Mutating an antibody Fv against an enterococcal ArsC/Spx/MgsR family protein

The target is an ArsC/Spx/MgsR family protein from an unclassified Enterococcus, possibly one domain of it: MLTVYSSQNCTSSIKTKRWLEKNNVDFIEKSIAPQSMKSKDIKLLLRMIEDGPSELLNIYYKNIYCEFINHLNINELKFFLNDKPYVIQTPILVDEFRIVTGYNEFELLRFLPKRIERFDLASI

The starting Fv, numbered sequentially along each chain, is: VH: EVQLVESGGGLVKPGGSLKLSCTASGFTFSKYDMSWVRQTPEKRLEWVAFITFDGGYKYYPDTVKGRFTISRDNAENTLYLQMSSLKSEDTAIYYCAREYAASIDYWGLGTTLTVSS VL: DIQMTQSPSSLSASLGGRVTITCKASQDIFRFLAWYQHKPGKGPRLLIHYASKLQPGIPSRFSGSGSGRDYSFSISNLEPEDVATYYCLQSLAGTSFGAGTKLELK

Modelled complex:
């Protein structure tokens, strides 16, 4: 099941939701706001990223917080992100297989239902 | 050179409203988060509002939440603070503040609000 | 809310001397602490960020240190232009300031 983490007044979040709706992709929306992220959300996101929590940050705040945030334990990370939700790059799209941050129509194609798609390039 | 110039302060009766402005120059305004900070007559500094560079997030302390609204016009390089339901406790010098690297690196000269009967 | 307890509230010191100001946070703030100088008729001036990093153009006689909840700020070789009020600020969770320390010359 696709989960979309979105923020209020984020153009990229709006564009992404509209694209998913237009293409009949089912998703659960979770809002990113102060104190909105639970331990299960943090654990899910950390499981899906490869290079540490700084991957969740938009580029502006990544340059400020990268070394600090990658040093935090999971409880400290939860506290930091819940206090500063605006540092997170939204939208975040996550399912059982992948994570995508930001609006990217090319990356969004990966969430379309597979019936007969372009000979799944990942299996080659 | 970074400049922040506040305006719109004055004398207002309790319950009244006032809008502060801050004009920014010497930097790309739309790339910076901004704040309003006030100095009370007791010389204490209090944060009163925060807005992200794109206006996407706005935060307030409980003391002003619901009464104050921060906004920005990136095309006009201007930050605003709309204040309503003003109380005598809101009497202060109000500073426009630029946020950078988890701190405030530039402040304006301030504009004075007096809330008095 | 993170409370900042700044001490002392005022200082009197001689030219060429050294002063130290402290701030204690109500919880760990992970060095997200800055020190500001404020003179009448001007906006505050950032001196030190991230507990110990001098801002460009700030003389090295200003210094900061600390971690966890406990932070210190010092001025060595005091000069007349150092007469001001000094504030700490935490920026980990919201924004909150110490009560200020008024520095005067004897």
């Amino acid at each position: 099941m696709l989960t979309v983490y979105s923020s209020q007044n984020c153009t990229s979040s709006i564009k992404t939701k509209r694209w998913l709706e237009k293409n009949n992709v089912d998703f659960i929306e979770k809002s990113i706001a102060p104190q909105s992220m639970k331990s299960k959300d943090i654990k899910l996101l950390l499981r899906m990223i490869e290079d540490g929590p700084s991957e969740l940050l938009n580029i502006y705040y990544k340059n400020i917080y990268c070394e600090f945030i990658n040093h935090l334990n999971i409880n400290e990370l939860k506290f930091f992100l819940n206090d500063k939700p605006y540092v997170i790059q939204t939208p975040i799209l996550v399912d059982e297989f992948r994570i995508v941050t930001g609006y990217n129509e090319f990356e969004l194609l990966r969430f379309l239902p597979k019936r007969i798609e372009r000979f799944d390039l990942a299996s080659i | 050179e970074v400049q922040l110039v506040e305006s719109g302060g004055g004398l207002v009766k309790p319950g009244g409203s006032l809008k502060l402005s801050c004009t920014a120059s010497g930097f790309t305004f739309s790339k910076y988060d901004m704040s309003w900070v006030r100095q009370t007559p007791e010389k204490r500094l209090e944060w009163v509002a925060f807005i992200t560079f794109d206006g996407g997030y706005k935060y307030y302390p409980d003391t002003v939440k619901g009464r104050f609204t921060i906004s920005r016009d990136n095309a006009e390089n201007t930050l605003y603070l709309q204040m309503s339901s003003l109380k005598s406790e809101d009497t202060a010098i109000y500073y426009c503040a630029r946020e950078y690297a988890a701190s405030i690196d530039y402040w304006g000269l301030g504009t004075t609000l007096t809330v008095s009967s | 809310d993170i409370q900042m307890t700044q001490s002392p509230s005022s200082l009197s010191a001689s030219l060429g001397g050294r002063v130290t100001i402290t701030c204690k946070a109500s919880q760990d703030i992970f060095r997200f602490l800055a020190w500001y100088q404020h003179k009448p008729g001007k906006g505050p001036r950032l001196l030190i960020h991230y507990a110990s990093k001098l801002q460009p153009g700030i003389p090295s006689r200003f210094s900061g240190s600390g971690s966890g909840r406990d932070y210190s700020f010092s001025i060595s070789n005091l000069e007349p232009e150092d007469v001001a009020t000094y504030y700490c600020l935490q920026s980990l969770a919201g924004t909150s300031f110490g009560a200020g320390t008024k520095l005067e010359l004897k």

All structures, and all judgments of whether a mutation helps or harms binding, are computed rather than measured.

The first mutant changes heavy-chain aspartate 33 to serine and light-chain phenylalanine 30 to threonine, and the calculation strongly disfavors it. In the parent, the best design so far, Asp33 hydrogen-bonds to and rests against target Tyr61, while Phe30 lies against target Phe68 and Glu76. The mutant has no reliable bound structure, and either mutation could be responsible.

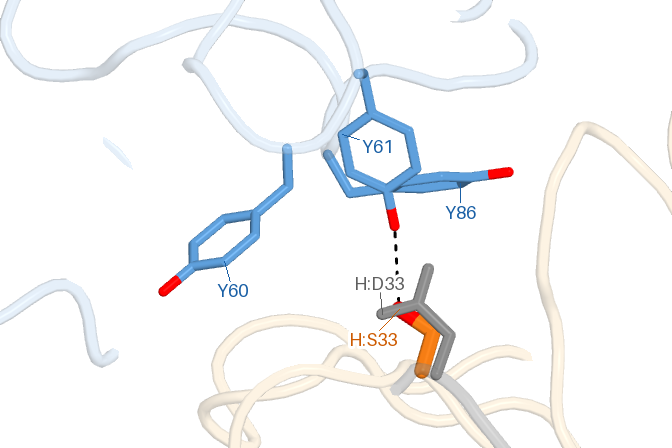
Heavy-chain aspartate 33 to serine near target Tyr60, Tyr61 and Tyr86, with the old side chain gray, the new one orange and target residues blue. The close-ups each come from a single predicted structure, whose polar contacts are dashed; a bond that most other predictions lack is treated as absent in the text.

Changing heavy-chain tyrosine 57 to histidine is predicted to be neutral. This CDR-H2 residue loses its hydrogen bond to target Ser7 but still packs against target Tyr86, suggesting that the bond contributes little. The parent is retained.

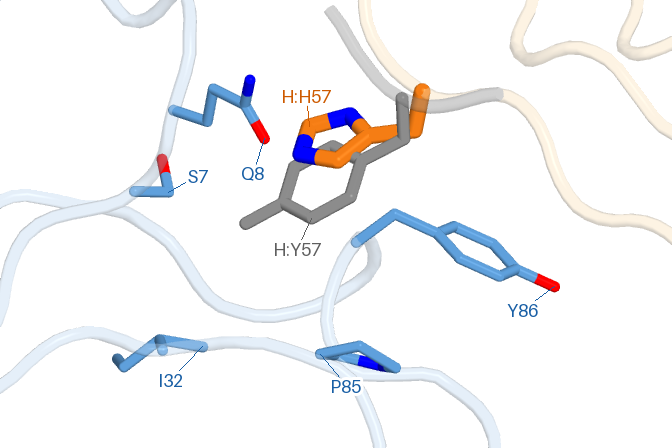
Heavy-chain tyrosine 57 to histidine, with target Ser7, Pro85 and Tyr86.

Heavy-chain tyrosine 57 to phenylalanine, with heavy-chain alanine 101 to serine, also leaves predicted binding about the same. Phe57 keeps the contact with target Tyr86 but lacks the hydroxyl that bonded to Ser7. Ser101, like the alanine, only grazes target Ile64. Neither mutation is kept.

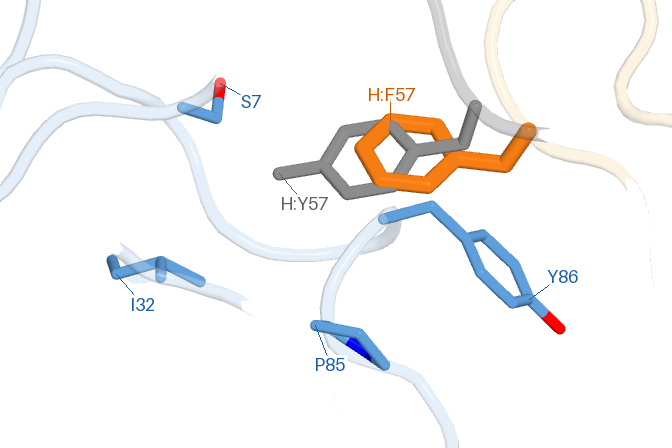
Heavy-chain tyrosine 57 to phenylalanine, with target Ser7, Pro85 and Tyr86.

Combining heavy-chain tyrosine 100 to phenylalanine with light-chain phenylalanine 32 to histidine gives a poorer predicted binder, which is discarded. Position 100 loses a marginal contact with target Tyr60. Phe32 lay against both Tyr65 and Phe68 of the target, whereas His32 reaches only Phe68. A smaller, more polar ring may suit this aromatic patch less well, though the two mutations are not separated.

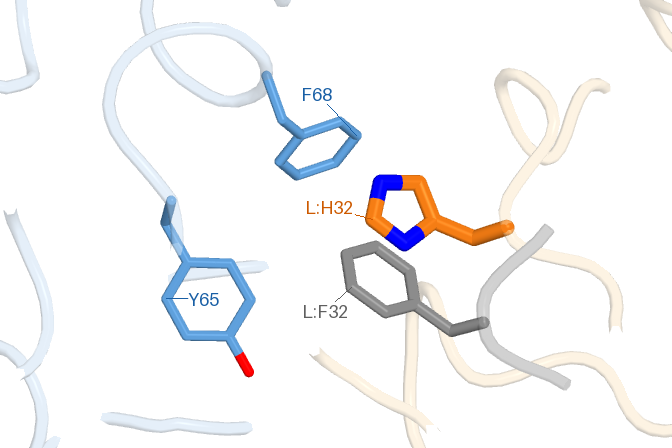
Light-chain phenylalanine 32 to histidine, with target Tyr65 and Phe68.

Heavy-chain tyrosine 59 to histidine and tyrosine 100 to histidine are together neutral in the calculation. Tyr59 touched target Pro34 and Tyr86, but neither histidine holds a lasting contact, and the bond from heavy-chain Tyr57 to target Ser7 also disappears. These interactions appear dispensable. The parent stands.

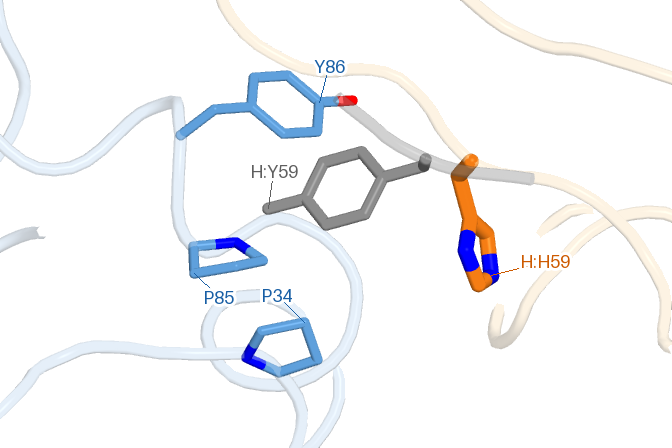
Heavy-chain tyrosine 59 to histidine, with target Pro34, Pro85 and Tyr86.

The single mutation of heavy-chain aspartate 33 to leucine is a large predicted loss and is rejected. No dependable bound structure emerges. Leucine is similar to aspartate in shape but cannot hydrogen-bond to target Tyr61, so this CDR-H1 position probably needs its polar group.

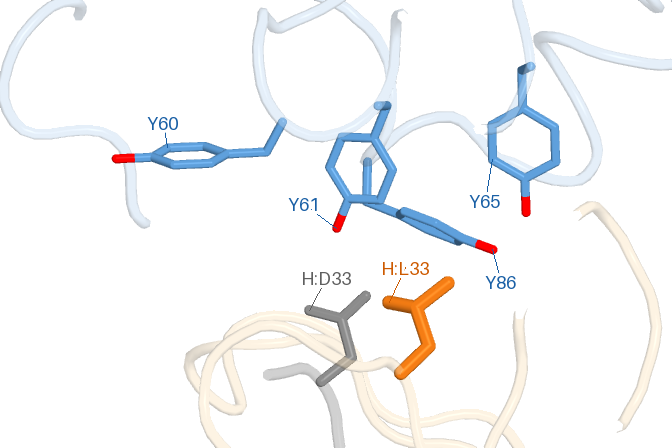
Heavy-chain aspartate 33 to leucine, with target Tyr60, Tyr61, Tyr65 and Tyr86.

Light-chain alanine 93 to glycine is favored by the calculation. The CDR-L3 residue itself does little, brushing target Phe79 and Asp83 before and Asp83 and Lys84 after. Its neighbor Leu92, however, gains packing against target Phe80 and Asp83. Removing the methyl group may let the loop settle closer. This mutant becomes the parent.

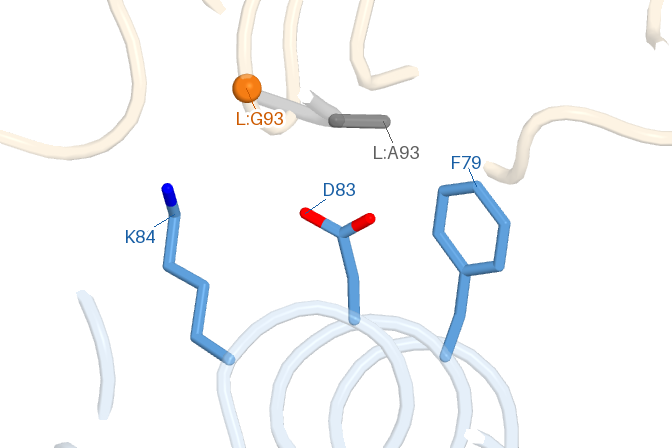
Light-chain alanine 93 to glycine, with target Phe79, Asp83 and Lys84.

With heavy-chain aspartate 33 to serine and light-chain tyrosine 50 to aspartate, the Fv is far less likely to bind, by the model. Tyr50, in CDR-L2, lay against target Phe68, Leu72 and Glu76 and hydrogen-bonded to the last. An aspartate there could repel Glu76, but losing the bond from Asp33 to target Tyr61 might alone explain why no convincing complex forms. The pair is dropped.

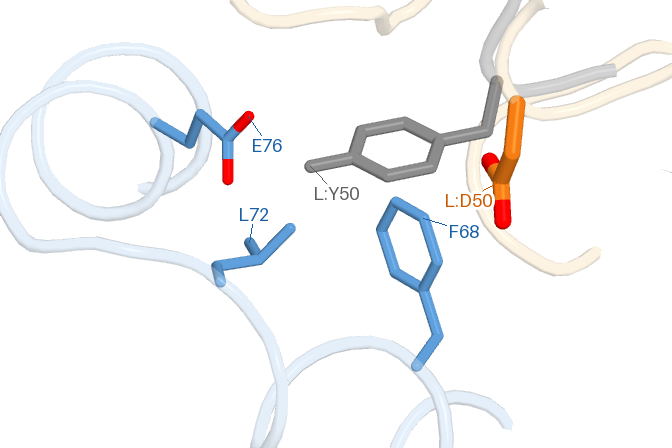
Light-chain tyrosine 50 to aspartate, laid onto the parent's pose, with target Phe68, Leu72 and Glu76.

Heavy-chain tyrosine 57 to glycine, with light-chain arginine 31 to isoleucine, makes no appreciable predicted difference and is not kept. Gly57 gives up the packing on target Tyr86, while position 31 trades a glancing contact with target Glu76 for packing on Phe68. Either the changes offset each other or even the ring at 57 matters little.

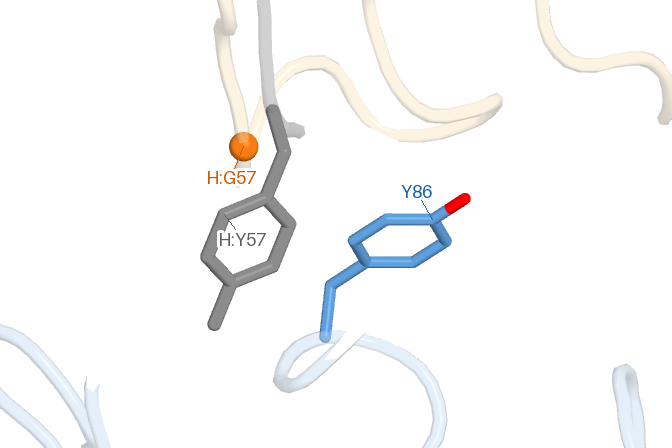
Heavy-chain tyrosine 57 to glycine, with target Tyr86.

The mutant carrying heavy-chain tyrosine 100 to methionine and alanine 102 to glutamate is predicted to be deleterious and is set aside. In this parent, Tyr100 packs on target Ile64, and Ala102 packs on target Phe68 and makes a backbone hydrogen bond with Tyr65. Both new CDR-H3 residues merely skim the target, and light-chain Leu92 loses target Phe80 and Asp83. A charge beside this largely nonpolar patch is a plausible cause, though Met100 may contribute.

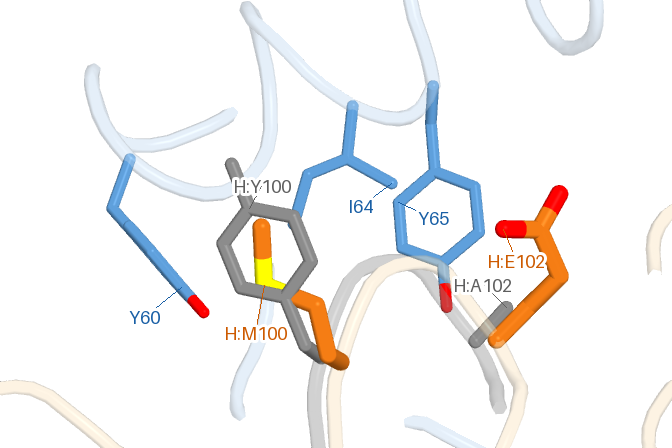
Heavy-chain alanine 102 to glutamate and tyrosine 100 to methionine, with the parent laid onto the new pose, near target Tyr60, Ile64 and Tyr65.

Heavy-chain aspartate 33 to glutamate preserves predicted binding without displacing the parent. The longer side chain keeps both the hydrogen bond and the packing with target Tyr61. Set beside the serine and leucine mutants, this suggests that the carboxylate matters more than its exact reach.

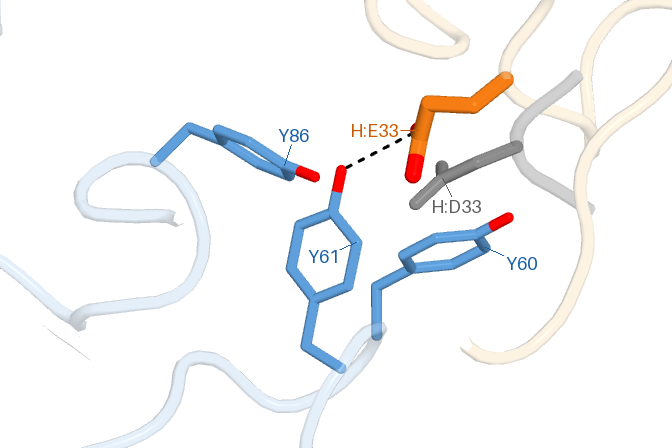
Heavy-chain aspartate 33 to glutamate, with target Tyr60, Tyr61 and Tyr86.

The calculation is indifferent to heavy-chain threonine 52 to valine with light-chain leucine 92 to asparagine. Valine, shaped like threonine, still meets target Tyr86. Asn92 keeps target Phe79 and Asp83 but loses Phe80, while heavy-chain Tyr59 picks up target Pro34. The parent is unchanged.

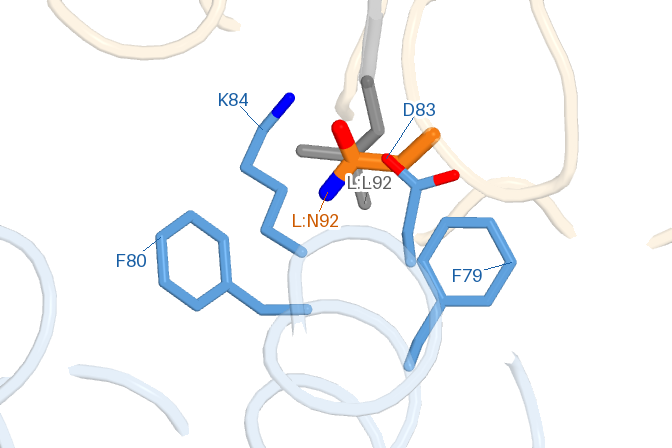
Light-chain leucine 92 to asparagine, with target Phe79, Phe80, Asp83 and Lys84.

Heavy-chain tyrosine 100 to glutamine and light-chain isoleucine 29 to proline are jointly predicted to be neutral, and neither is adopted. Position 100 leaves target Ile64 for a faint contact with Tyr60, and position 29 loses its slight touch on target Phe79. The Fv shifts, gaining heavy-chain contacts with target Ser7, Pro34 and Tyr65 while shedding light-chain contacts with Phe68, Phe79 and Phe80, perhaps an even exchange.

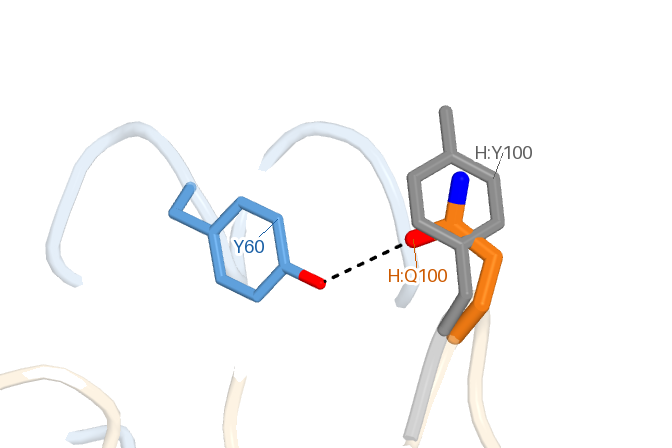
Heavy-chain tyrosine 100 to glutamine, with the parent laid onto the new pose, near target Tyr60.

Heavy-chain alanine 102 to aspartate, with light-chain arginine 31 to glutamate, yields a much poorer predicted binder and is discarded. Neither acid keeps a steady hold on the target, and light-chain contacts with target Phe79, Phe80 and Asp83 are lost too. Asp102 probably suits target Tyr65 and Phe68 poorly, as glutamate seemed to, and Glu31 may be repelled by target Glu76, which the arginine grazed.

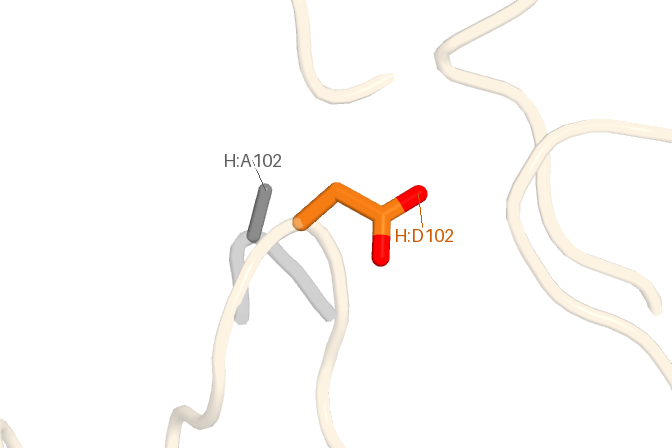
Heavy-chain alanine 102 to aspartate, with the parent laid onto the new pose and no target residue near enough to draw.

Heavy-chain alanine 102 to proline with light-chain phenylalanine 30 to proline is a predicted gain. Pro102 loses the backbone bond with target Tyr65 but stays against Phe68. In CDR-L1, Pro30 packs on target Leu72 and Glu76, where the phenylalanine met Asn75, Glu76 and Phe79. Elsewhere, heavy-chain Ala101 replaces Tyr100 against target Ile64, light-chain Lys53 forms a salt bridge with target Glu67, and light-chain Leu92 exchanges packing on target Asp83 for a backbone hydrogen bond with Lys84. Compact, rigid prolines may hold the loops in a better-fitting shape, although neither can be credited alone. Both pass into the new parent.

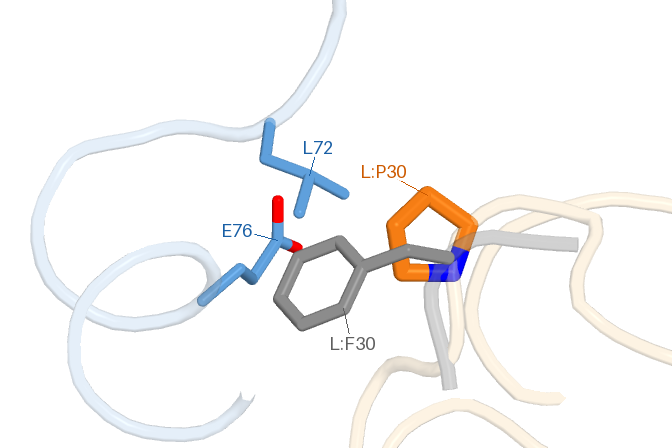
Light-chain phenylalanine 30 to proline, with the parent laid onto the new pose, near target Leu72 and Glu76.

Mutating heavy-chain tyrosine 59 to methionine and light-chain leucine 92 to phenylalanine is predicted to be beneficial. Phe92 keeps the leucine's contacts with target Leu72, Phe79, Phe80 and Lys84 and extends to Glu76. Met59 only brushes target Asp83 and Tyr86, where the tyrosine packed on Pro85 and Tyr86, but heavy-chain Tyr57 now covers Pro85. Light-chain Phe32 gains target Tyr65 and leaves Leu72. The larger ring at 92 plausibly fills the hydrophobic patch better, though it is not tested alone. Both mutations are carried forward.

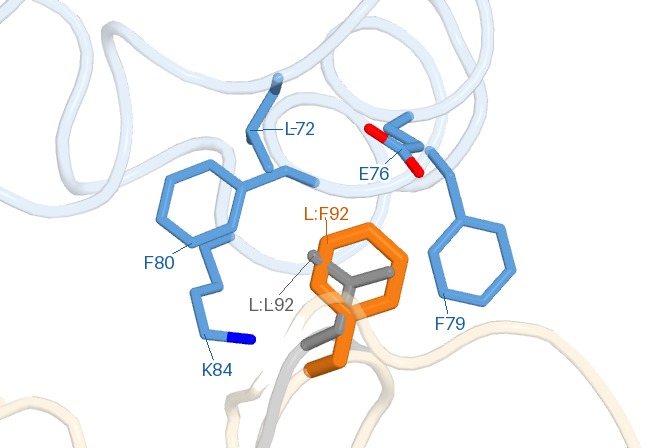
Light-chain leucine 92 to phenylalanine, with target Leu72, Glu76, Phe79, Phe80 and Lys84.

Light-chain glycine 93 to lysine with glycine 94 to asparagine is disfavored by the calculation, so the parent stays. Position 94 keeps its backbone hydrogen bond with target Asp83, but Lys93 remains peripheral, and both it and light-chain framework residue Ile2 lose touch with target Phe79. These small changes explain little; the loop may need the flexibility of glycine.

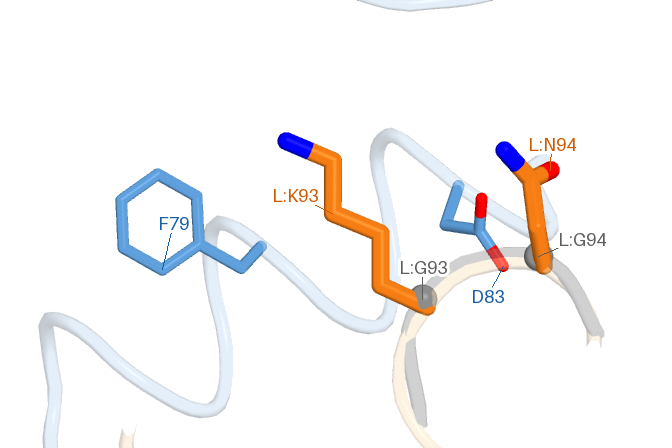
Light-chain glycine 93 to lysine and glycine 94 to asparagine, with target Phe79 and Asp83.

The best design carries heavy-chain Met59 and Pro102 and light-chain Pro30, Phe92 and Gly93. It is a far better predicted binder than the starting Fv, with a confidently modelled interface.

Its sequence is: VH: EVQLVESGGGLVKPGGSLKLSCTASGFTFSKYDMSWVRQTPEKRLEWVAFITFDGGYKMYPDTVKGRFTISRDNAENTLYLQMSSLKSEDTAIYYCAREYAPSIDYWGLGTTLTVSS VL: DIQMTQSPSSLSASLGGRVTITCKASQDIPRFLAWYQHKPGKGPRLLIHYASKLQPGIPSRFSGSGSGRDYSFSISNLEPEDVATYYCLQSFGGTSFGAGTKLELK

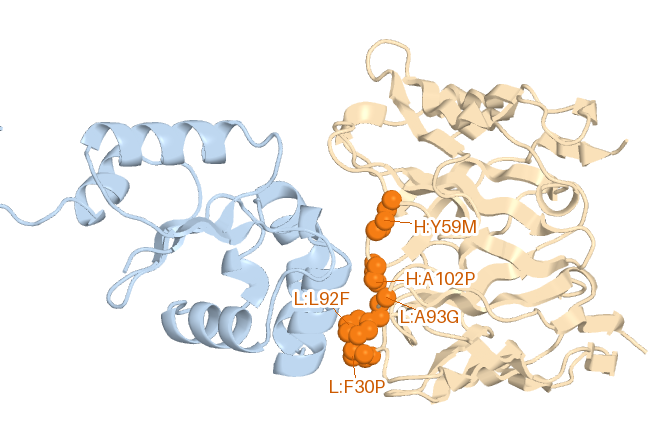
The final complex, with the target pale blue, the Fv pale orange and the mutated side chains as orange spheres.

On this largely helical, aromatic target surface, the predictions favor nonpolar packing anchored by hydrogen bonds. The clearest preference is for a carboxylate, aspartate or glutamate, at heavy-chain 33 to bond with target Tyr61. Target Tyr65 and Phe68 are well served by a small nonpolar residue at heavy-chain 102 and aromatic rings at light-chain 32 and 50. The patch formed by target Leu72, Glu76, Phe79 and Phe80 suits phenylalanine at light-chain 92, with proline at 30 alongside. Glycine is preferred at light-chain 93, in a loop that makes backbone hydrogen bonds with target Asp83 and Lys84. Heavy-chain Phe50, Thr52 and Tyr57 cover target Tyr86, although positions 57, 59 and 100 of that chain accept varied side chains.

The predictions argue against removing the acid at heavy-chain 33. With less certainty, because these mutations came in pairs, they also disfavor an acid at heavy-chain 102, new acids at light-chain 31 or 50 near target Glu76, histidine at light-chain 32, and larger side chains in place of the light-chain glycines at 93 and 94.